Q: What are the two sequences?

A: The target is Mini-ribonuclease 3 from Negativicutes: MRFDRFRAIVGSMFTPDGEGGIAERYEGIDVRLASPLVLAYIGDAYFHLFVRTRLLSFEQSQVHVLSDFAAQIVSAVWQAKAYHAIEERLTERERGIFRRGRNAKSHAPRRASVAEYHASTGFEALLGTLFLEKDTERLDEIAEWAFQAIAQGMMAEIAAKRGRRVKKGAAE

The starting design is an 83-residue minibinder: GRPLSIRDLSASELFFLIMVDYAGDDYDFFARRHHRHHHHHRRRFRRLKRVYDRYWDELLENNSEEEAHRIMFDVFEALAANN

Q: Where is the site?

A: It is mostly helical. One stretch of the target supplies Phe58, Val65, Phe69, Ile73 and Trp78, and another supplies Met154, Met155, Ile158, Ala159 and the positively charged Arg162. The structures and binding effects discussed here are all computed, with none measured.

Q: Should tyrosine in place of the binder's Phe29 be avoided?

A: Not necessarily; it is predicted to be neutral. Neither ring makes lasting contact with the target from this loop, so the added hydroxyl has no evident partner. The starting design remains the running best.

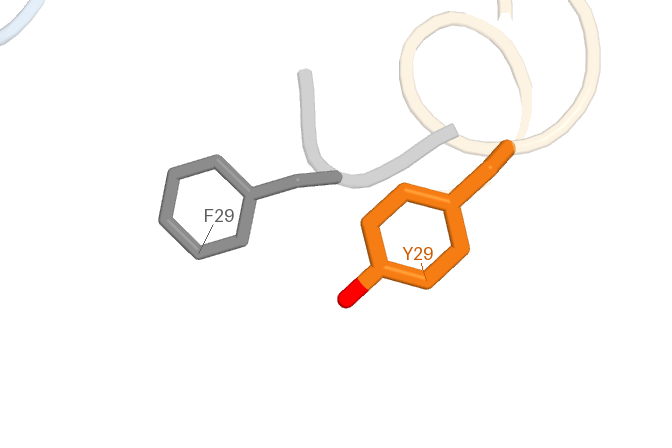
Tyrosine in place of Phe29, with the old binder overlaid on the new pose; close-ups show old side chains gray, new ones orange and target residues blue, though none is near enough here. Here and below, any dashes link polar atoms that lie close in one sampled model; the text follows the consensus of the predictions, so the two can differ.

Q: With proline in place of Glu65, does the binder become less sticky?

A: No, it is predicted to become stickier. Glutamate, in helix 4, only grazes the target around Ala159, whereas proline rests against that alanine. Its compact, rigid ring plausibly suits both the small nonpolar partner and the start of a helix. Elsewhere, the binder's Ser12 gains a hydrogen bond to target Ser57 and Ile18 meets target Ile158, though Asp21 loses a backbone hydrogen bond to target Lys161. This mutant becomes the running best.

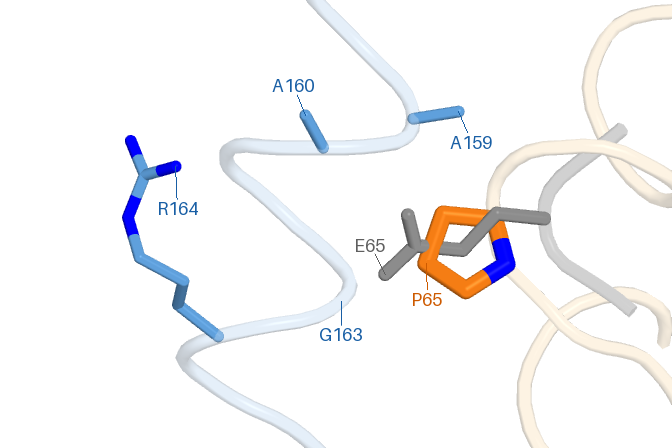
Proline in place of Glu65, with target Ala159, Ala160, Gly163 and Arg164.

Q: True or false: with serine in place of Ile18, the binder no longer binds as well as the running best.

A: True, it is predicted to bind less well. Isoleucine in helix 1 lies against the target's Met155 and Ile158, which serine hardly reaches. A small polar group probably leaves this greasy patch poorly covered. Contacts shift elsewhere too, with the binder's Phe15 leaving target Ile73 and Phe147. Ile18 stays.

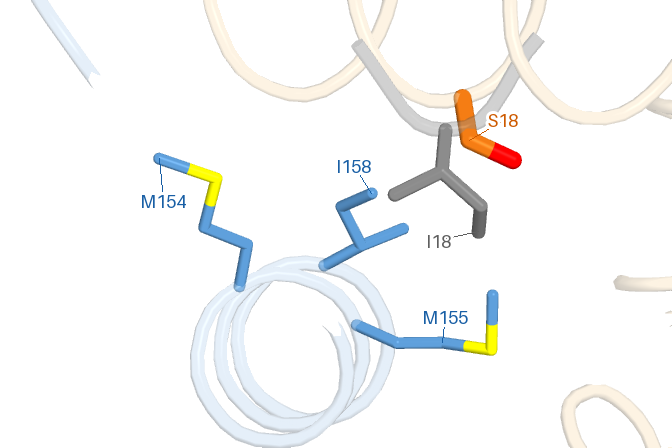
Serine in place of Ile18, with target Met154, Met155 and Ile158.

Q: Predict the consequence of tyrosine in place of Asp21.

A: Probably far weaker engagement. This helix 1 aspartate touches the target's Ile158 and forms a salt bridge with its Arg162. Tyrosine removes the charge and adds bulk, and either could matter, but the mutant has no reliable modelled pose to examine. Asp21 is kept.

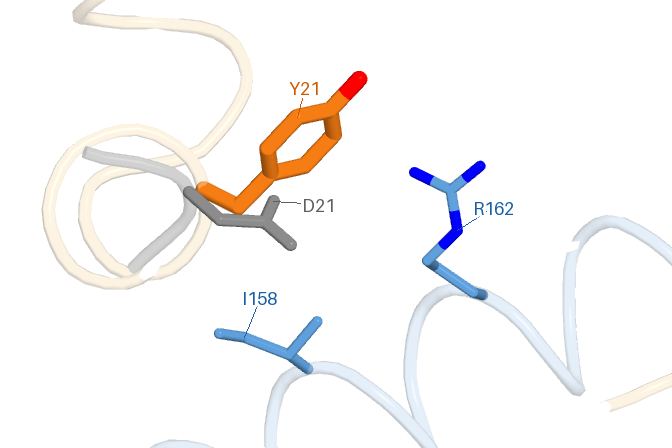
Tyrosine in place of Asp21, with target Ile158 and Arg162.

Q: How does the mutant with tyrosine in place of Pro65 compare with the running best?

A: It is expected to bind more weakly. Tyrosine extends the contact from target Ala159 to Ala156 and Ala160, while the binder's Tyr27 loses touch with target Phe69. Proline's shape or rigidity may count for more here than broad coverage, and it stays.

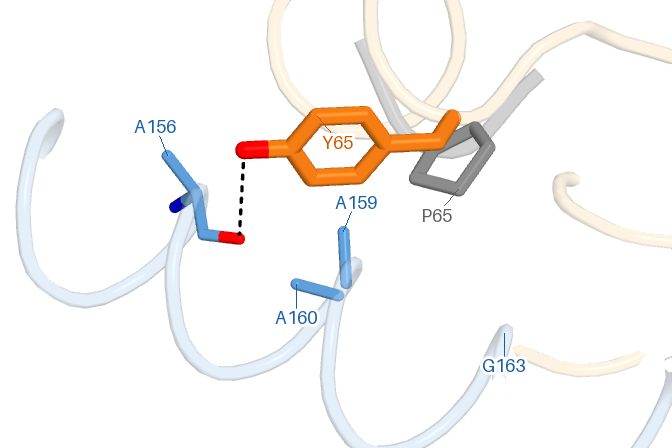
Tyrosine in place of Pro65, with target Ala156, Ala159, Ala160 and Gly163.

Q: Characterise the effect of serine in place of His35.

A: Neutral: predicted binding is essentially unaltered. Neither side chain engages the target from this spot in helix 2, which likely explains the indifference. The mutation is not carried forward.

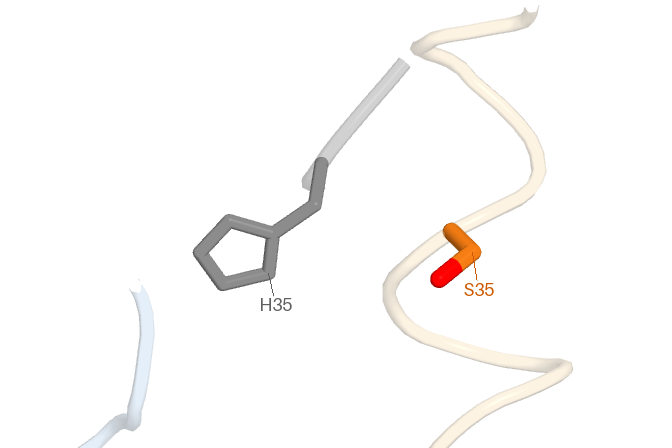
Serine in place of His35, with the old binder overlaid on the new pose and no target residue near enough to draw.

Q: Should tryptophan in place of Phe16, together with leucine in place of Tyr27, be avoided?

A: Yes, predicted binding drops. In helix 1, tryptophan keeps phenylalanine's contacts with target Phe58 and Phe69 and adds Ser61, Val65 and Leu66. In the loop, leucine gives up tyrosine's hydrogen bond to target Asp68 and its contact with Phe69. That loss could be responsible, but so could the bulkier ring. Neither mutation is kept.

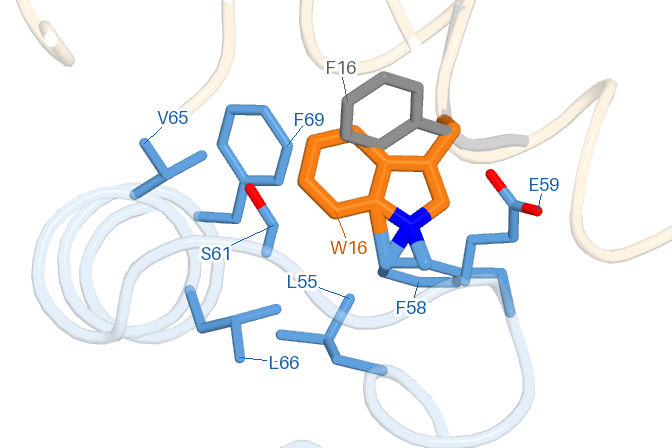
Tryptophan in place of Phe16, with target residues including Phe58, Ser61, Val65, Leu66 and Phe69.

Q: Does asparagine in place of Tyr22 make the binder less sticky?

A: Yes, less sticky, by prediction. From helix 1, tyrosine spans the target's Gln72, Trp78, Met154, Glu157 and Ile158 and hydrogen-bonds to Trp78. Asparagine hydrogen-bonds to Gln72 and still touches Met154, but seems too short to replace the ring. A new salt bridge between binder Arg33 and target Asp68 does not make up the difference. Tyr22 stays.

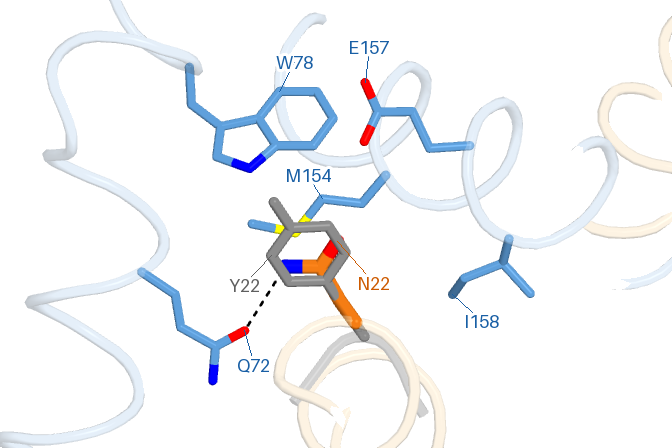
Asparagine in place of Tyr22, with target Gln72, Trp78, Met154, Glu157 and Ile158.

Q: True or false: with tyrosine in place of Phe16, the binder falls short of the running best.

A: True, its predicted binding is weaker. The ring gains a hydrogen bond to target Glu59, meets Val65 and keeps Phe69, but leaves Phe58. The binder's neighbouring Phe15 also loses target Ile73 and Ala151. As may be true of tryptophan, a larger side chain here seems to disturb the fit. Phe16 is retained.

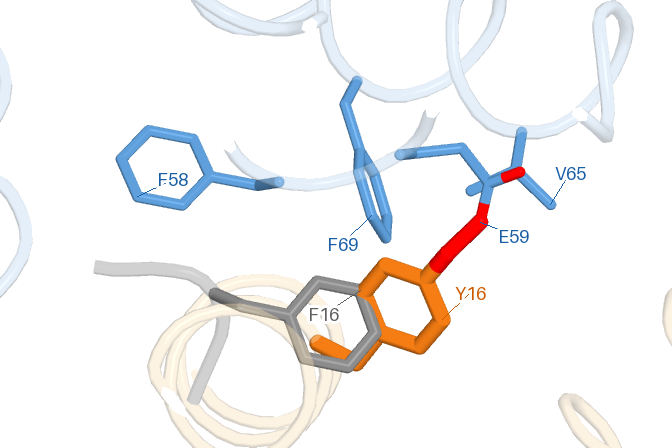
Tyrosine in place of Phe16, with target Phe58, Glu59, Val65 and Phe69.

Q: What do you expect from serine in place of His35 plus phenylalanine in place of Trp56?

A: Probably much weaker engagement. The serine is again out of contact and was neutral alone, which points to position 56 in helix 3. Phenylalanine meets the same target residues as tryptophan, Ile158, Ala159 and Arg162, so the contacts do not readily explain so large a drop. The bigger ring may support its neighbours, since binder Ile18 and Leu60 both lose contacts. The pair is dropped.

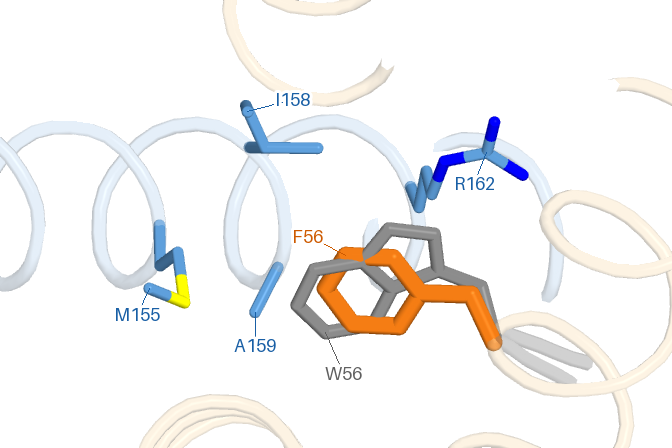
Phenylalanine in place of Trp56, with target Met155, Ile158, Ala159 and Arg162.

Q: Describe how the binder fares with methionine in place of Ile18 and leucine in place of Asp21.

A: It is predicted to bind far more weakly than the running best, and its pose is too uncertain to read. Leucine cannot form the salt bridge to target Arg162, echoing tyrosine at this position. Methionine may also fit less well against target Met155 and Ile158, so the blame cannot be divided. Neither is kept.

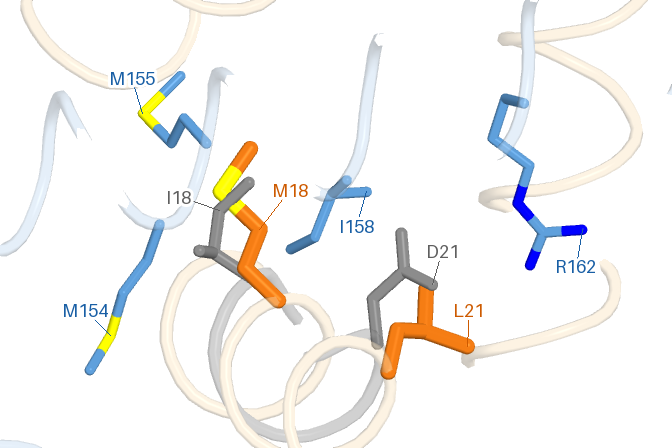
Methionine in place of Ile18 and leucine in place of Asp21, with target Met154, Met155, Ile158 and Arg162.

Q: What is the effect of glutamate in place of Ser12 with tyrosine in place of Phe73?

A: Very unfavourable: predicted binding suffers badly. In helix 1, glutamate loses serine's hydrogen bond to target Ser57 and only brushes Phe58. In helix 4, tyrosine keeps target Gln152 and Met155 but loses Gln148, and the adjacent binder Met72 parts from Met155. Both mutations add bulk and polarity at the interface, and either could be responsible. The running best stands.

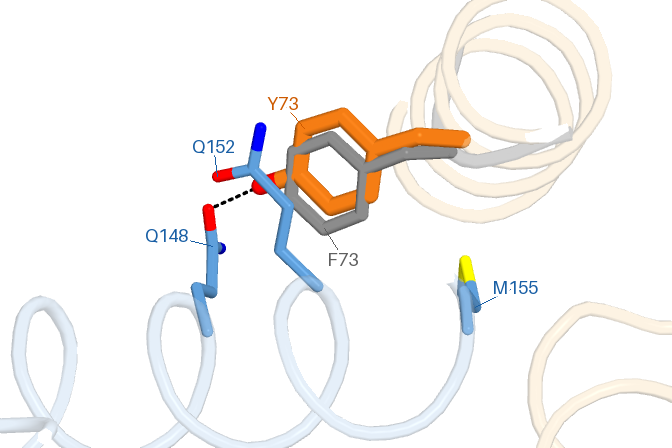
Tyrosine in place of Phe73, with target Gln148, Gln152 and Met155.

Q: Should methionine in place of Ala23, with alanine in place of Asp74, be avoided?

A: No, the pair boosts predicted binding. Ala23 in helix 1 has no lasting target contact, but the longer, flexible methionine reaches the target's Phe69 and Gln72. Position 74 stays out of contact, though alanine could steady helix 4. The new packing is an appealing explanation, but neither mutation appears alone. Both enter the running best.

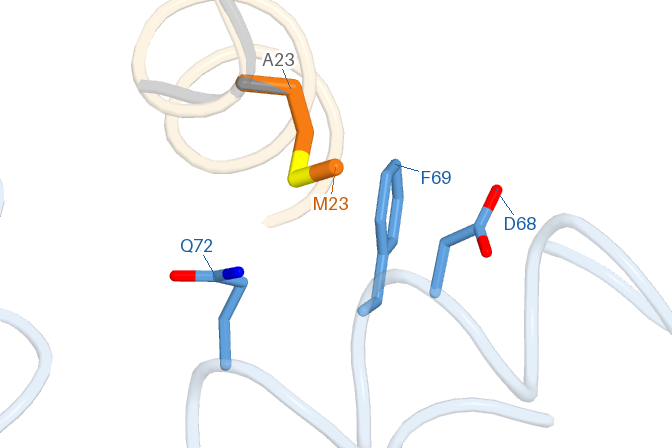
Methionine in place of Ala23, with target Asp68, Phe69 and Gln72.

Q: With glycine in place of Ser12 and tyrosine in place of His34, is the binder less sticky?

A: No, it is modelled as about equally sticky. Glycine gives up serine's contact with target Ser57. Tyrosine reaches from helix 2 to target Ser61, Gln62 and Val65, where histidine had no firm hold, while binder Tyr27 loses target Phe69. These changes may offset each other or simply matter little. Neither mutation is adopted.

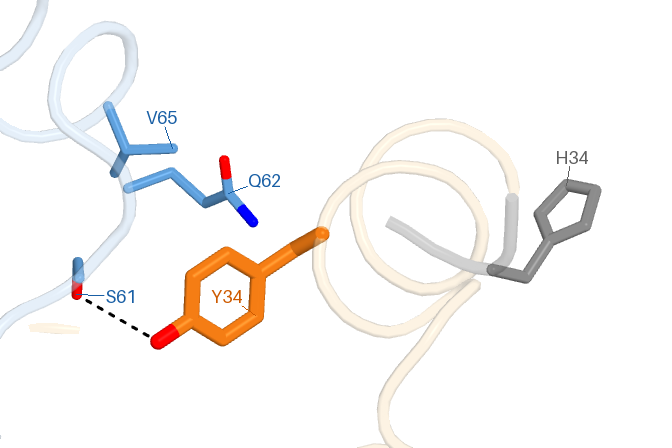
Tyrosine in place of His34, with target Ser61, Gln62 and Val65 and the old binder overlaid on the new pose.

Q: True or false: methionine in place of Phe15, with serine in place of Arg32, weakens binding.

A: False; predicted binding is about as good. Methionine in helix 1 keeps target Phe58 and Ala151 but loses Ile73 and Phe147, so a flexible nonpolar chain may cover enough of this patch. Serine in helix 2 merely skims target Gln62 and His64, where arginine had no stable contact. The running best is unchanged.

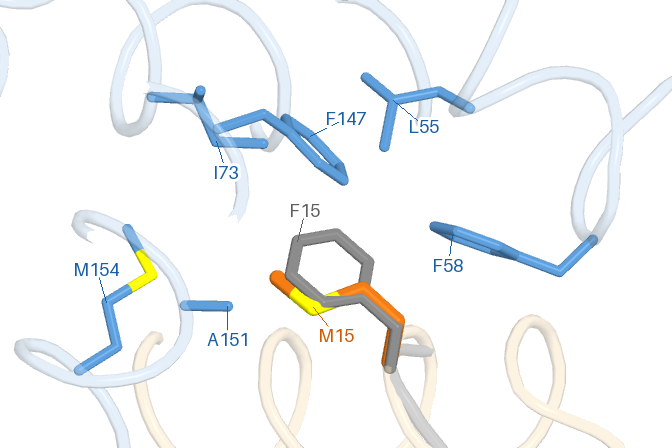
Methionine in place of Phe15, with target residues including Phe58, Ile73, Phe147 and Ala151.

Q: Predict the consequence of glutamate in place of Asp21 and alanine in place of Glu77.

A: Probably no change in engagement. Glutamate preserves both the contact with target Ile158 and the salt bridge to Arg162. Set beside tyrosine and leucine, this suggests that negative charge is what position 21 needs. Alanine in helix 4 loses only a faint touch on target Gln148. The pair is not carried forward.

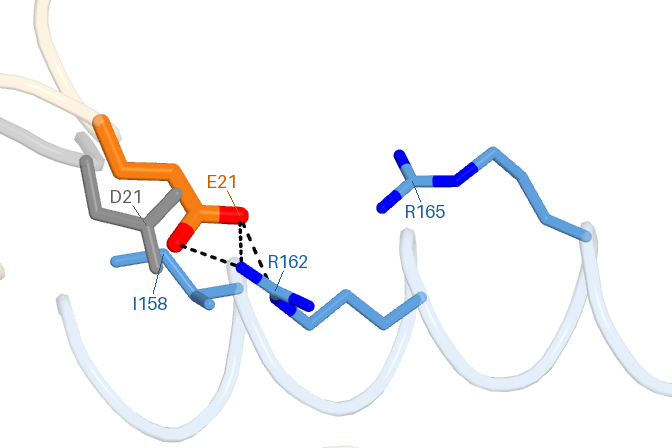
Glutamate in place of Asp21, with target Ile158, Arg162 and Arg165.

Q: How does the mutant with glutamate in place of Asp25 and glycine in place of Arg32 bind?

A: Much as the running best does, according to the prediction. Loop position 25 loses a glancing contact with target Arg165, and glycine only just approaches target His64. Both positions appear peripheral, and neither mutation is kept.

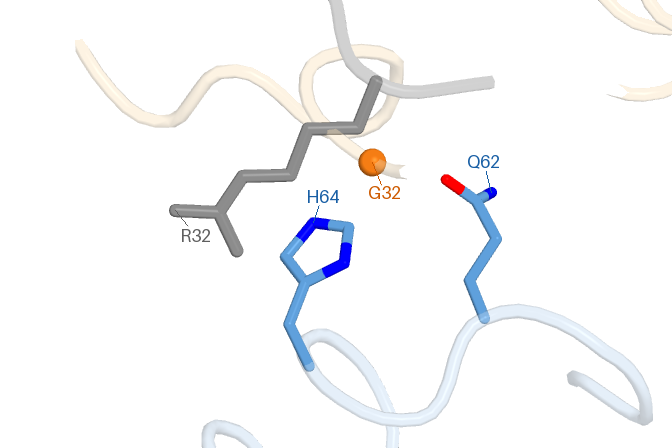
Glycine in place of Arg32, with target Gln62 and His64.

Q: Characterise the effect of glycine in place of Ser12 on its own.

A: Neutral: computed binding is about the same. Serine sits against target Ser57, while glycine scarcely meets Ser57 or Phe58, so that contact looks dispensable. This also suggests that tyrosine at position 34 added little in the earlier pair. Ser12 stays.

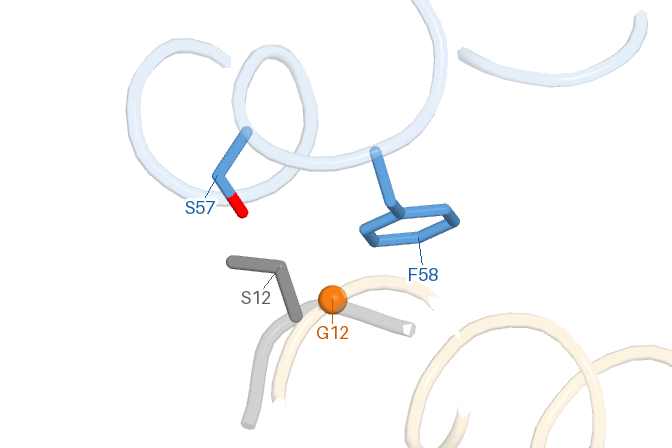
Glycine in place of Ser12, with target Ser57 and Phe58.

Q: Which design is best overall?

A: The one with proline in place of Glu65, methionine in place of Ala23 and alanine in place of Asp74. It is predicted to bind better than the starting design, with a confidently modelled interface.

Its sequence is: GRPLSIRDLSASELFFLIMVDYMGDDYDFFARRHHRHHHHHRRRFRRLKRVYDRYWDELLENNSPEEAHRIMFAVFEALAANN

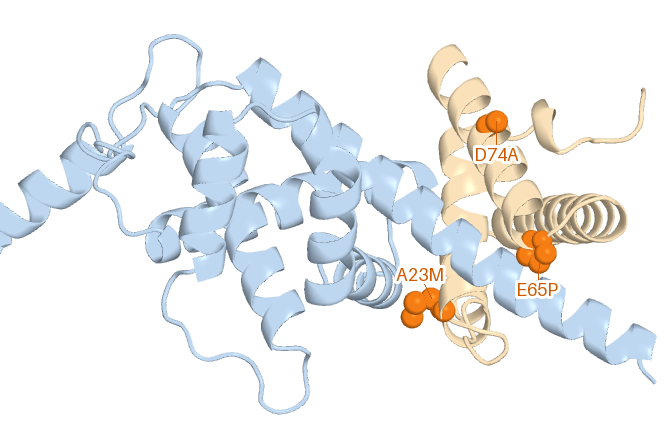
The whole final complex, with the target pale blue, the binder pale orange and side chains that differ from the start as orange spheres.

Q: What does this target want from a binder?

A: The predictions favour a largely nonpolar helix 1. The binder's Phe15, Phe16 and Met19 cover the target's Phe58, Phe69 and Ile73, with methionine apparently tolerated at 15. Ile18 covers target Met155 and Ile158, and Tyr22 offers a long ring that hydrogen-bonds to target Trp78. Position 21 suits an acid facing target Arg162, which binder Asp53 also pairs with.

Around the target's Met155 to Arg162, they favour the binder's large Trp56 and compact Pro65, alongside Phe73. Near target Phe69, they support keeping binder Tyr27 and adding Met23, though the evidence for each comes from paired mutations. Binder positions 25, 29, 32 and 35 look permissive, and position 12 accepts serine or glycine.

They argue against shrinking Ile18, Tyr22 or Trp56, enlarging Phe16, putting tyrosine at 65, removing the charge at 21, or combining glutamate at 12 with tyrosine at 73. A side chain that touches more of this target does not necessarily improve predicted binding.